# Nanobody changes against a glutaredoxin

The target is glutaredoxin from Eubacteriaceae bacterium: MKKVTIYSADACPWCVRAKRLMDANDIKYDEIKLEFDSKEFDELVERTKMQTVPQIFFGDELIGGFPELQAIVDQGKFEEMIK

The starting nanobody, numbered sequentially along its chain: DVQLVESGGGLVQAGGSLRLSCAASGFDFSSYDMYWGRQAPGKGREWVSGISPSDDESAYASSVKGRFTISRDNAKNTLYLQMNNLKPEDTALYYCVKEKYNTYGMMFLSGRGYYWGQGTQVTVSS

Computed backbone of the complex, before any changes:
Amino acid sequence: MKKVTIYSADACPWCVRAKRLMDANDIKYDEIKLEFDSKEFDELVERTKMQTVPQIFFGDELIGGFPELQAIVDQGKFEEMIK
Amino acid sequence: DVQLVESGGGLVQAGGSLRLSCAASGFDFSSYDMYWGRQAPGKGREWVSGISPSDDESAYASSVKGRFTISRDNAKNTLYLQMNNLKPEDTALYYCVKEKYNTYGMMFLSGRGYYWGQGTQVTVSS
């Protein structure tokens, strides 16, 4: 089973929604909180070319942000995608 | 011509409360995530709180969670921050902050993606 990771930040409503969605669906995840304009965020952007949070990974695969996660859950594809 | 005009700051004793307001104009207020940020003397800017367009989701920095409440009134194009149990470390210039572009469910972590107001000073004395 692939590990779910969410990169998030303080004061981010969409990060809260993503975590709530995962909690409601019994999806376990690790959270990595990023600081505004941090080196850690710059390194993540270099990997993903996304300048926003949340950034959600299944294993090493970037799924995207909240809209992409919501779509996967709505389509019932989460279990398939983490195998 | 985005305008963000903060008010409600002032001098308050530790343990006290203040309510900040931000009058917004020049854009469709109800379509955007809105934020409060702050900058203490000699420190970098810090995110304080954010709220979704429909006010159905709010988020807070850990340092203010449980003490501050963000809210919005989309009919009045106004953003609010209720600050309770204020501490000397809350002393800062507080800014109303708007995303430059609608991100549709995301938050930029770069200052270049935001309009910041002029700020309102909050000073918390012990």

All structures and binding outcomes here are computed predictions, not laboratory measurements.

## Trial 1: S110->K

Problem: Binder S110, in CDR3, only grazes target F36 and D37. What does lysine do here?

Solution: The variant is expected to be a stronger binder and becomes the parent sequence. K110 packs against target D37 and forms a salt bridge with D42, so a long, positive side chain probably suits this acidic patch.

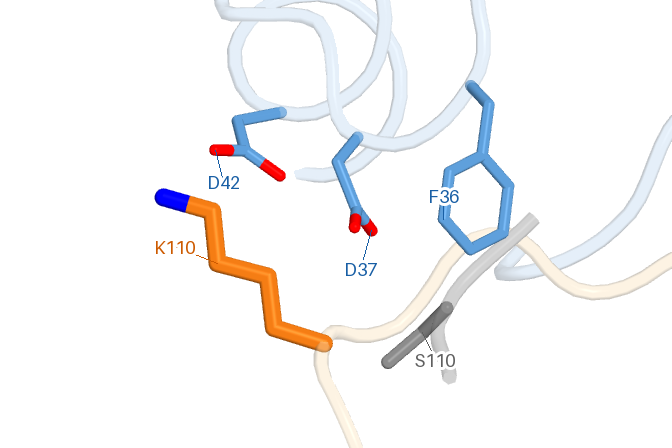
S110->K beside target F36, D37 and D42, with the old side chain gray, the new one orange and target residues blue. Each close-up shows one of several predicted models, with close polar atoms joined by dashes; the text goes by what most predictions agree on, which may be fewer bonds.

## Trial 2: D28->T

Problem: Binder D28, in CDR1, has no lasting contact with the target. Does threonine make a difference?

Solution: The change is predicted to be tolerated, with no real gain, so the parent sequence stays. T28 also lacks steady contact, which likely explains the indifference.

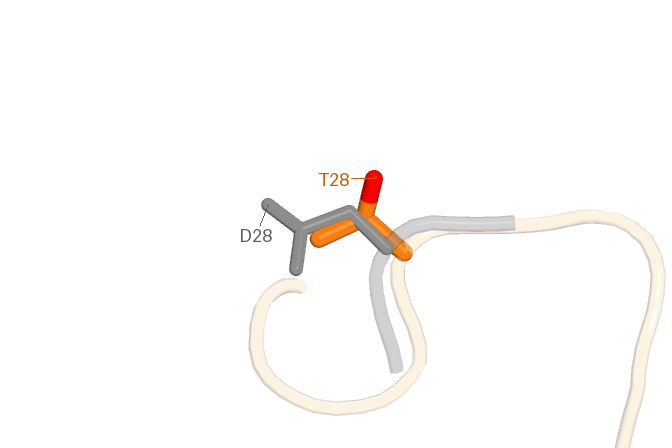
D28->T, with no target residue near enough to draw.

## Trial 3: Y35->S and G50->D

Problem: Binder Y35 (CDR1) rests on target P13, while G50 (CDR2) brushes A11 and P13. What follows from serine and aspartate?

Solution: The pair is predicted to be severely damaging and is dropped. No reliable binding arrangement emerges. Losing a ring against proline or crowding a charge against a nonpolar surface could each be responsible.

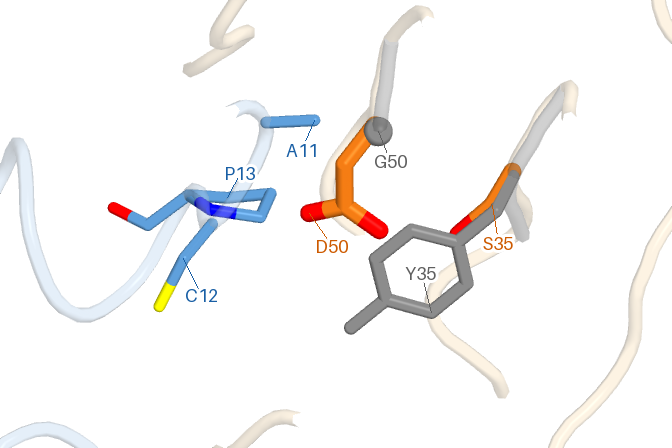
G50->D and Y35->S near target A11, C12 and P13, with the variant laid onto the earlier pose.

## Trial 4: G105->S and K110->S

Problem: In binder CDR3, G105 skims target W14, T52 and V53, and K110 contacts D37 and pairs with D42. How do two serines fare?

Solution: A weaker binder is expected, so the parent sequence stands. S105 packs on target T52 and S110 hydrogen-bonds to D37, but the salt bridge is gone. Given trial 1, that loss is the likely cause.

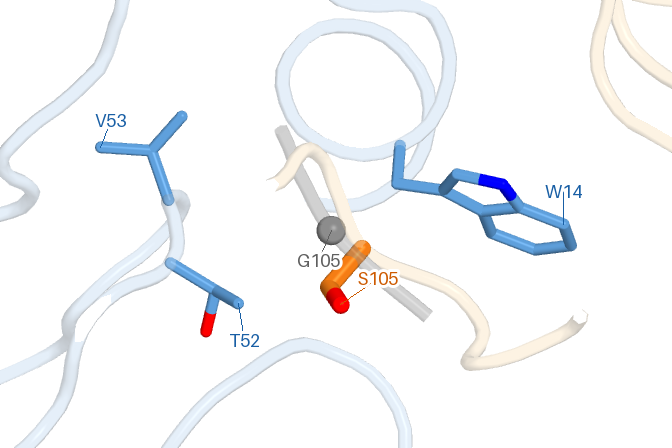
G105->S beside target W14, T52 and V53.

## Trial 5: A59->Y and F108->Y

Problem: Binder A59 (CDR2) lies against target A11, C12 and P13. Binder F108 (CDR3) nestles among target A9, L34, E35, F36, F41 and V53. What happens when both become tyrosine?

Solution: These changes are predicted to be damaging and are not kept. The binder shifts. Y59 touches target A11, P13 and V16 and hydrogen-bonds to R17, while Y108 moves to Q51 and T52. Its hydroxyl may suit the largely hydrophobic pocket poorly, or Y59's bulk may force the move.

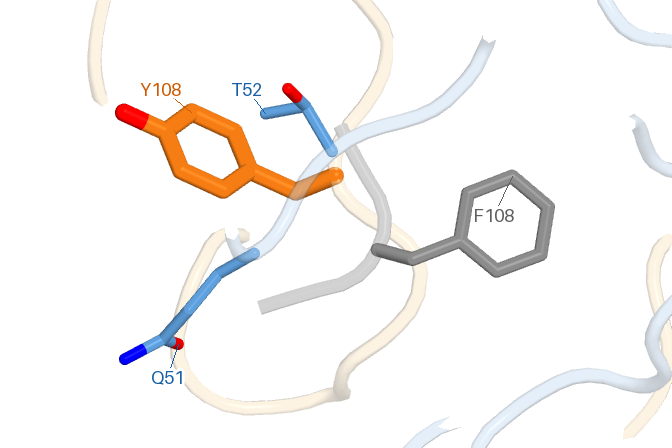
F108->Y near target Q51 and T52, with the old binder laid onto the new pose.

## Trial 6: S52->Y and S58->D

Problem: In binder CDR2, S52 lightly touches target P13 and R17, and S58 grazes V16. What do tyrosine and aspartate bring?

Solution: The variant is expected to be a weaker binder and is set aside. Y52 packs on target P13, W14 and R17 and hydrogen-bonds to R17, while D58 stays peripheral. Binder E57 loses target P13, but the contacts do not clearly explain the decline.

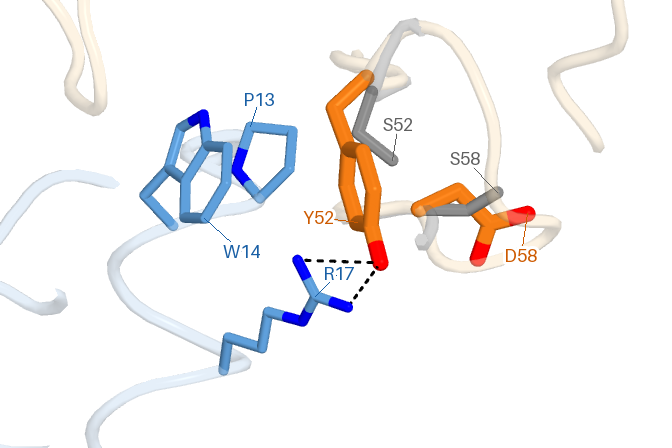
S52->Y and S58->D near target P13, W14 and R17.

## Trial 7: S58->T and M106->G

Problem: Binder S58 grazes target V16. Binder M106 (CDR3) packs on target C12 and makes a backbone hydrogen bond with V53. How do threonine and glycine compare?

Solution: A much stronger binder is expected, and both changes enter the parent sequence. Neither new residue does more than brush the target. Binder M107 takes over target C12 and the V53 bond, and binder L109 gains target A9. Glycine may let the loop settle better, though T58 could contribute.

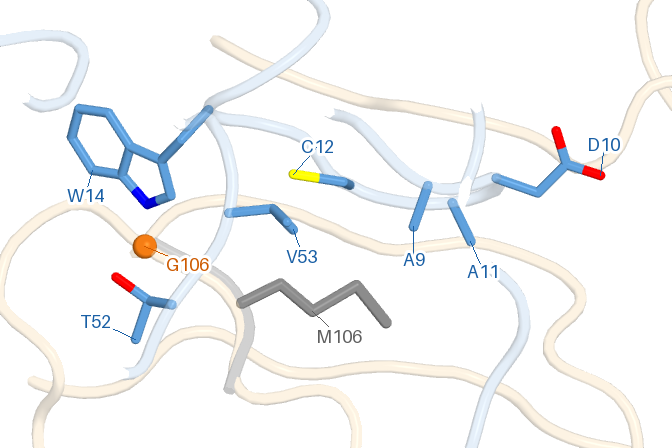
M106->G near target A9, D10, A11, C12, W14, T52 and V53.

## Trial 8: D33->S and M107->E

Problem: Binder D33 (CDR1) hydrogen-bonds to target W14, and binder M107 holds target C12 and the V53 backbone. What is the effect of serine and glutamate?

Solution: The combination is predicted to be highly damaging and is discarded. S33 loses steady contact. E107 keeps the backbone bond and packs on target C12, P13 and W14, perhaps paying to bury a charge without a partner.

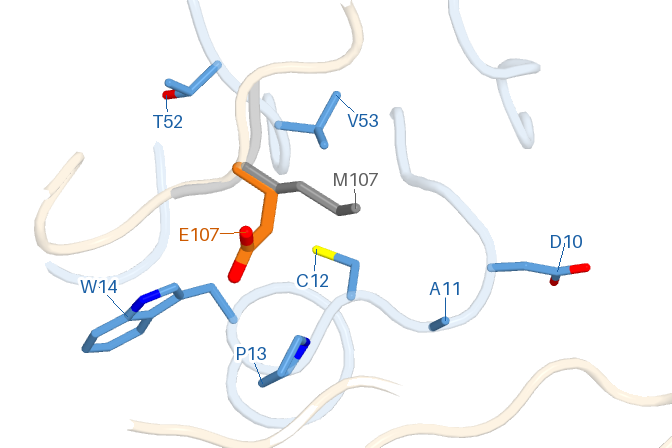
M107->E near target D10, A11, C12, P13, W14, T52 and V53.

## Trial 9: M107->Y and L109->K

Problem: Binder M107 holds target C12 and V53. Binder L109 (CDR3) packs among target A9, L34, F41 and V53 and bonds to D37's backbone. What do tyrosine and lysine do?

Solution: This is expected to be a far weaker binder, so the parent sequence remains. Y107 packs only on target T52, K109 merely skims Q51 and T52, and both backbone bonds vanish. The hydrophobic pocket probably disfavors lysine's charge.

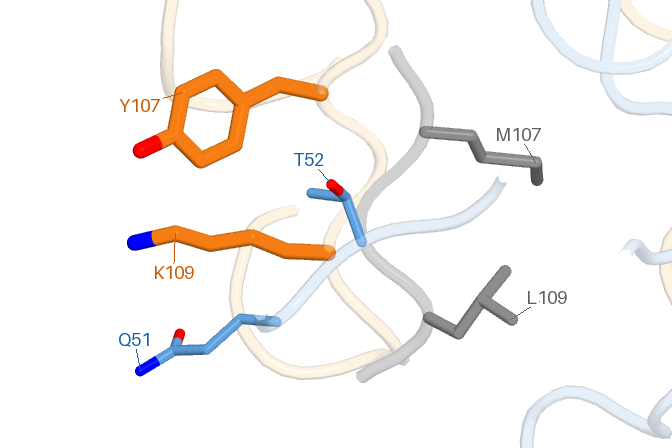
L109->K and M107->Y near target Q51 and T52, with the old binder laid onto the new pose.

## Trial 10: G50->Y and G106->M

Problem: Binder G50 brushes target A11 and P13, and binder G106 skims target W14, T52 and V53. What happens when both gain large side chains?

Solution: The pair is predicted to be very damaging and is rejected. Y50 packs on target A11, C12, P13 and V16, and M106 reclaims the V53 bond. The pose shifts and binder D33 loses its bond to target W14, suggesting crowding.

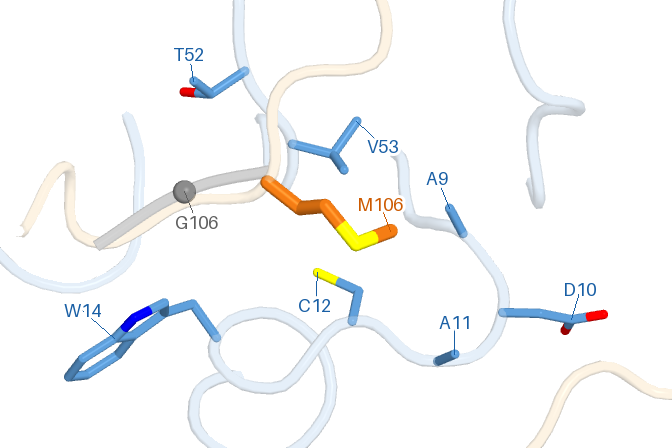
G106->M near target A9, D10, A11, C12, W14, T52 and V53.

## Trial 11: G106->A and M107->Y

Problem: Binder G106 has only glancing contacts, while M107 holds target C12 and V53. How do alanine and tyrosine fare?

Solution: A much weaker binder is expected, and neither change is kept. A106 takes target C12 and the V53 bond, Y107 moves to Q51 and T52, and binder L109 loses target A9 and L34. The loop seems to slip by one residue, undoing trial 7's arrangement.

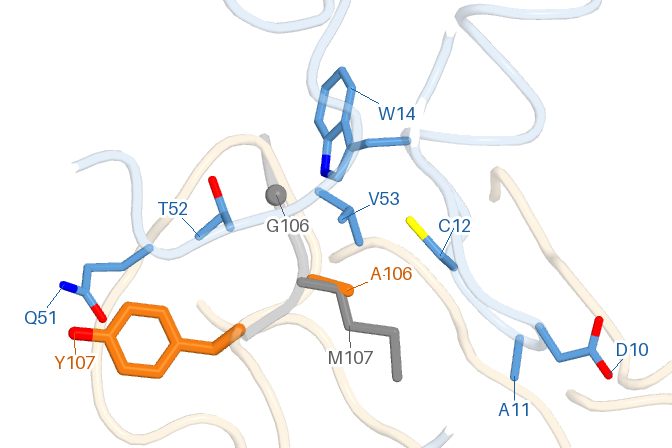
M107->Y and G106->A near target D10, A11, C12, W14, Q51, T52 and V53.

## Trial 12: D55->G and G111->S

Problem: Binder D55 (CDR2) has no steady target contact, and G111 (CDR3) hydrogen-bonds to target D37 through its backbone. What do glycine and serine offer?

Solution: Together they are predicted to be advantageous and join the parent sequence. S111 keeps the backbone bond and adds another hydrogen bond to target D37. That plausibly explains the gain, although G55, still out of contact, could help indirectly.

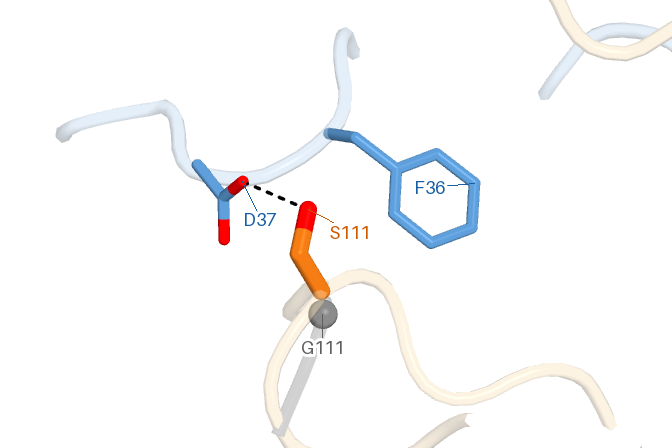
G111->S beside target F36 and D37.

## Trial 13: S52->D and P53->K

Problem: In binder CDR2, S52 now packs on target W14, which binder P53 just brushes. What comes of two charged replacements?

Solution: They are predicted to be tolerated, without benefit, and the parent sequence stays. D52 grazes target P13, W14 and R17, while K53 has no steady contact. Binder E57 loses its salt bridge with target R17, suggesting this edge is forgiving.

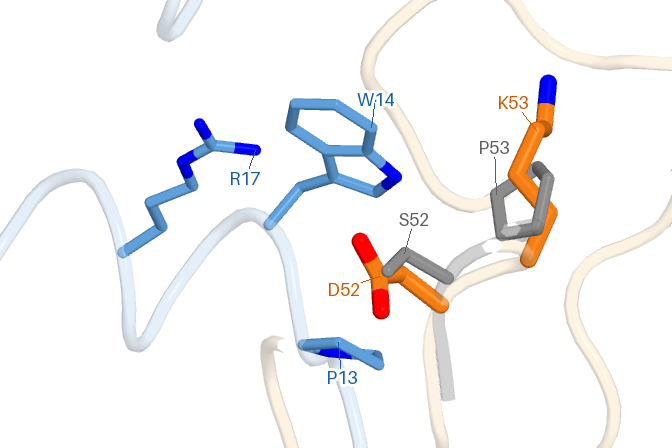
S52->D and P53->K near target P13, W14 and R17.

## Trial 14: D33->Y and L109->R

Problem: Binder D33 bonds to target W14. Binder L109 packs among target A9, L34, F36, F41 and V53. How do tyrosine and arginine compare?

Solution: The variant is expected to be a far weaker binder and is dropped. Y33 still bonds to target W14, and packs on it and P13. R109 retains target F36, F41 and the D37 backbone bond but loses A9, L34 and V53. Again, charge seems ill suited to this pocket.

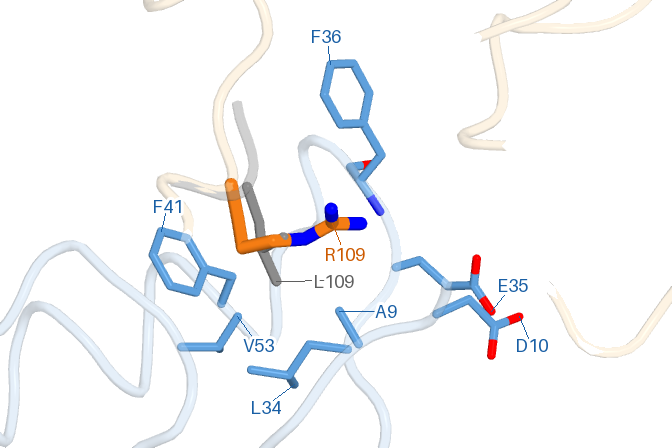
L109->R near target A9, D10, L34, E35, F36, F41 and V53.

## Trial 15: E57->L and M107->I

Problem: Binder E57 (CDR2) packs on target P13, W14 and R17, forming a salt bridge with R17. Binder M107 touches target C12 and F36 and bonds to V53. What do leucine and isoleucine do?

Solution: The changes are predicted to be damaging and are not adopted. I107 keeps methionine's contacts and adds packing on target V53, while L57 loses P13 and the salt bridge. Trial 13 lost that bridge harmlessly, so reduced packing or isoleucine's branching may matter.

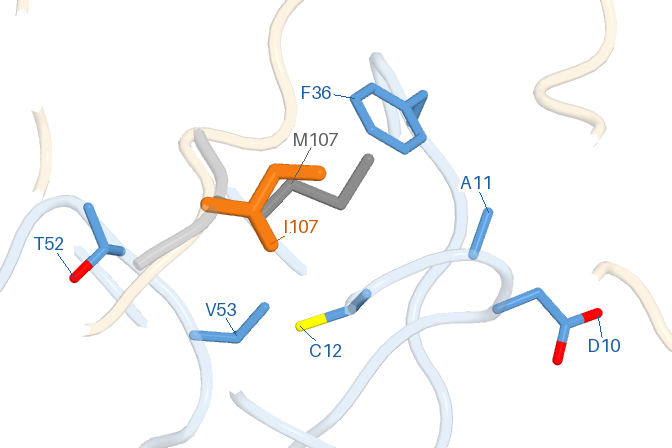
M107->I near target D10, A11, C12, F36, T52 and V53.

## Trial 16: D33->M and M107->H

Problem: Binder D33 bonds to target W14, while binder M107 holds target C12, F36 and V53. What follows from methionine and histidine?

Solution: A much weaker binder is expected, leaving the parent sequence in place. M33 packs on target P13 and W14 without the hydrogen bond. H107 keeps target C12 and V53 but loses F36, perhaps because its polar ring fits poorly. Either loss could contribute.

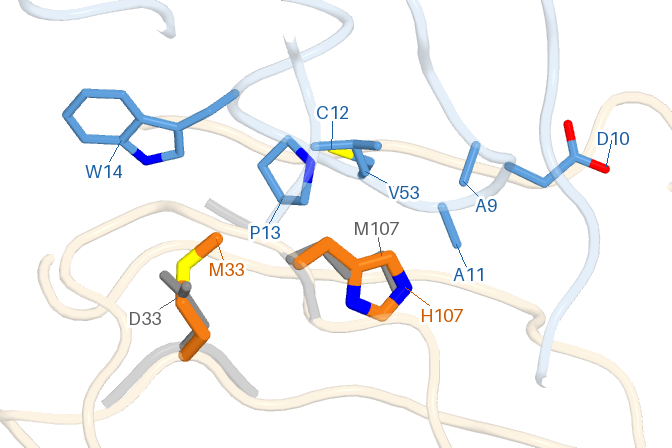
M107->H and D33->M near target A9, D10, A11, C12, P13, W14 and V53.

## Trial 17: A59->I and K110->H

Problem: Binder A59 lies against target A11, C12, P13 and V16. Binder K110 packs on target D37 and F41 and pairs with D42. How do isoleucine and histidine fare?

Solution: The pair is predicted to be severely damaging and is discarded. I59 touches the same residues, but binder D33 loses its bond to target W14, possibly through crowding. H110 loses target D37 and trades the D42 salt bridge for a hydrogen bond, probably a poorer match.

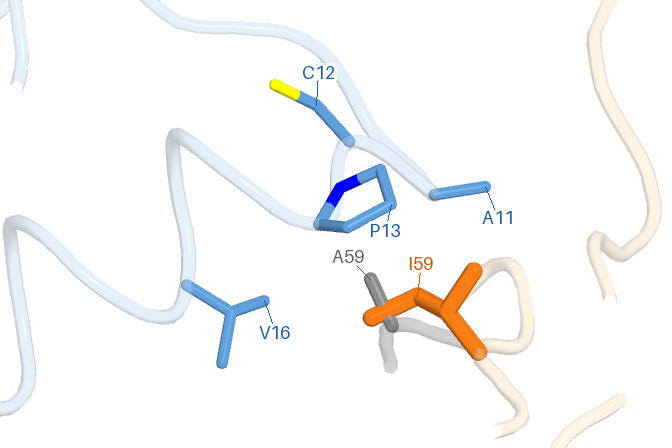
A59->I beside target A11, C12, P13 and V16.

## The resulting design

The best design, from trial 12, carries D55->G, S58->T, M106->G, S110->K and G111->S. It is expected to be a much stronger binder than the start, and its interface is predicted with confidence.

Its sequence is: DVQLVESGGGLVQAGGSLRLSCAASGFDFSSYDMYWGRQAPGKGREWVSGISPSGDETAYASSVKGRFTISRDNAKNTLYLQMNNLKPEDTALYYCVKEKYNTYGGMFLKSRGYYWGQGTQVTVSS

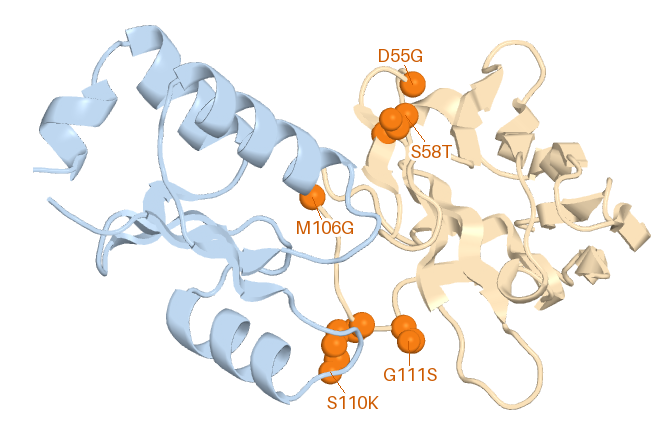
The final complex, with the target pale blue, the binder pale orange and side chains that differ from the start as orange spheres.

## What this target wants

The predictions favor an interface carried largely by CDR3. Binder L109 fills the hydrophobic pocket of target A9, L34, F36, F41 and V53, with aromatic binder F108 alongside. Flexible, nonpolar M107 covers target C12 and bonds to the V53 backbone, apparently helped by glycine at binder position 106. The target's acidic patch favors positive binder K110 for D42 and a small hydrogen-bond donor, S111, for D37.

Around target P13 and W14, the predictions favor small binder residues G50 and A59, with D33 accepting a hydrogen bond from target W14 and E57 lying against target R17.

They argue against charge at binder position 109, charge or rings at 107, and bulk at 50, 59 or 106. These warnings come from paired changes, so each position's share remains uncertain.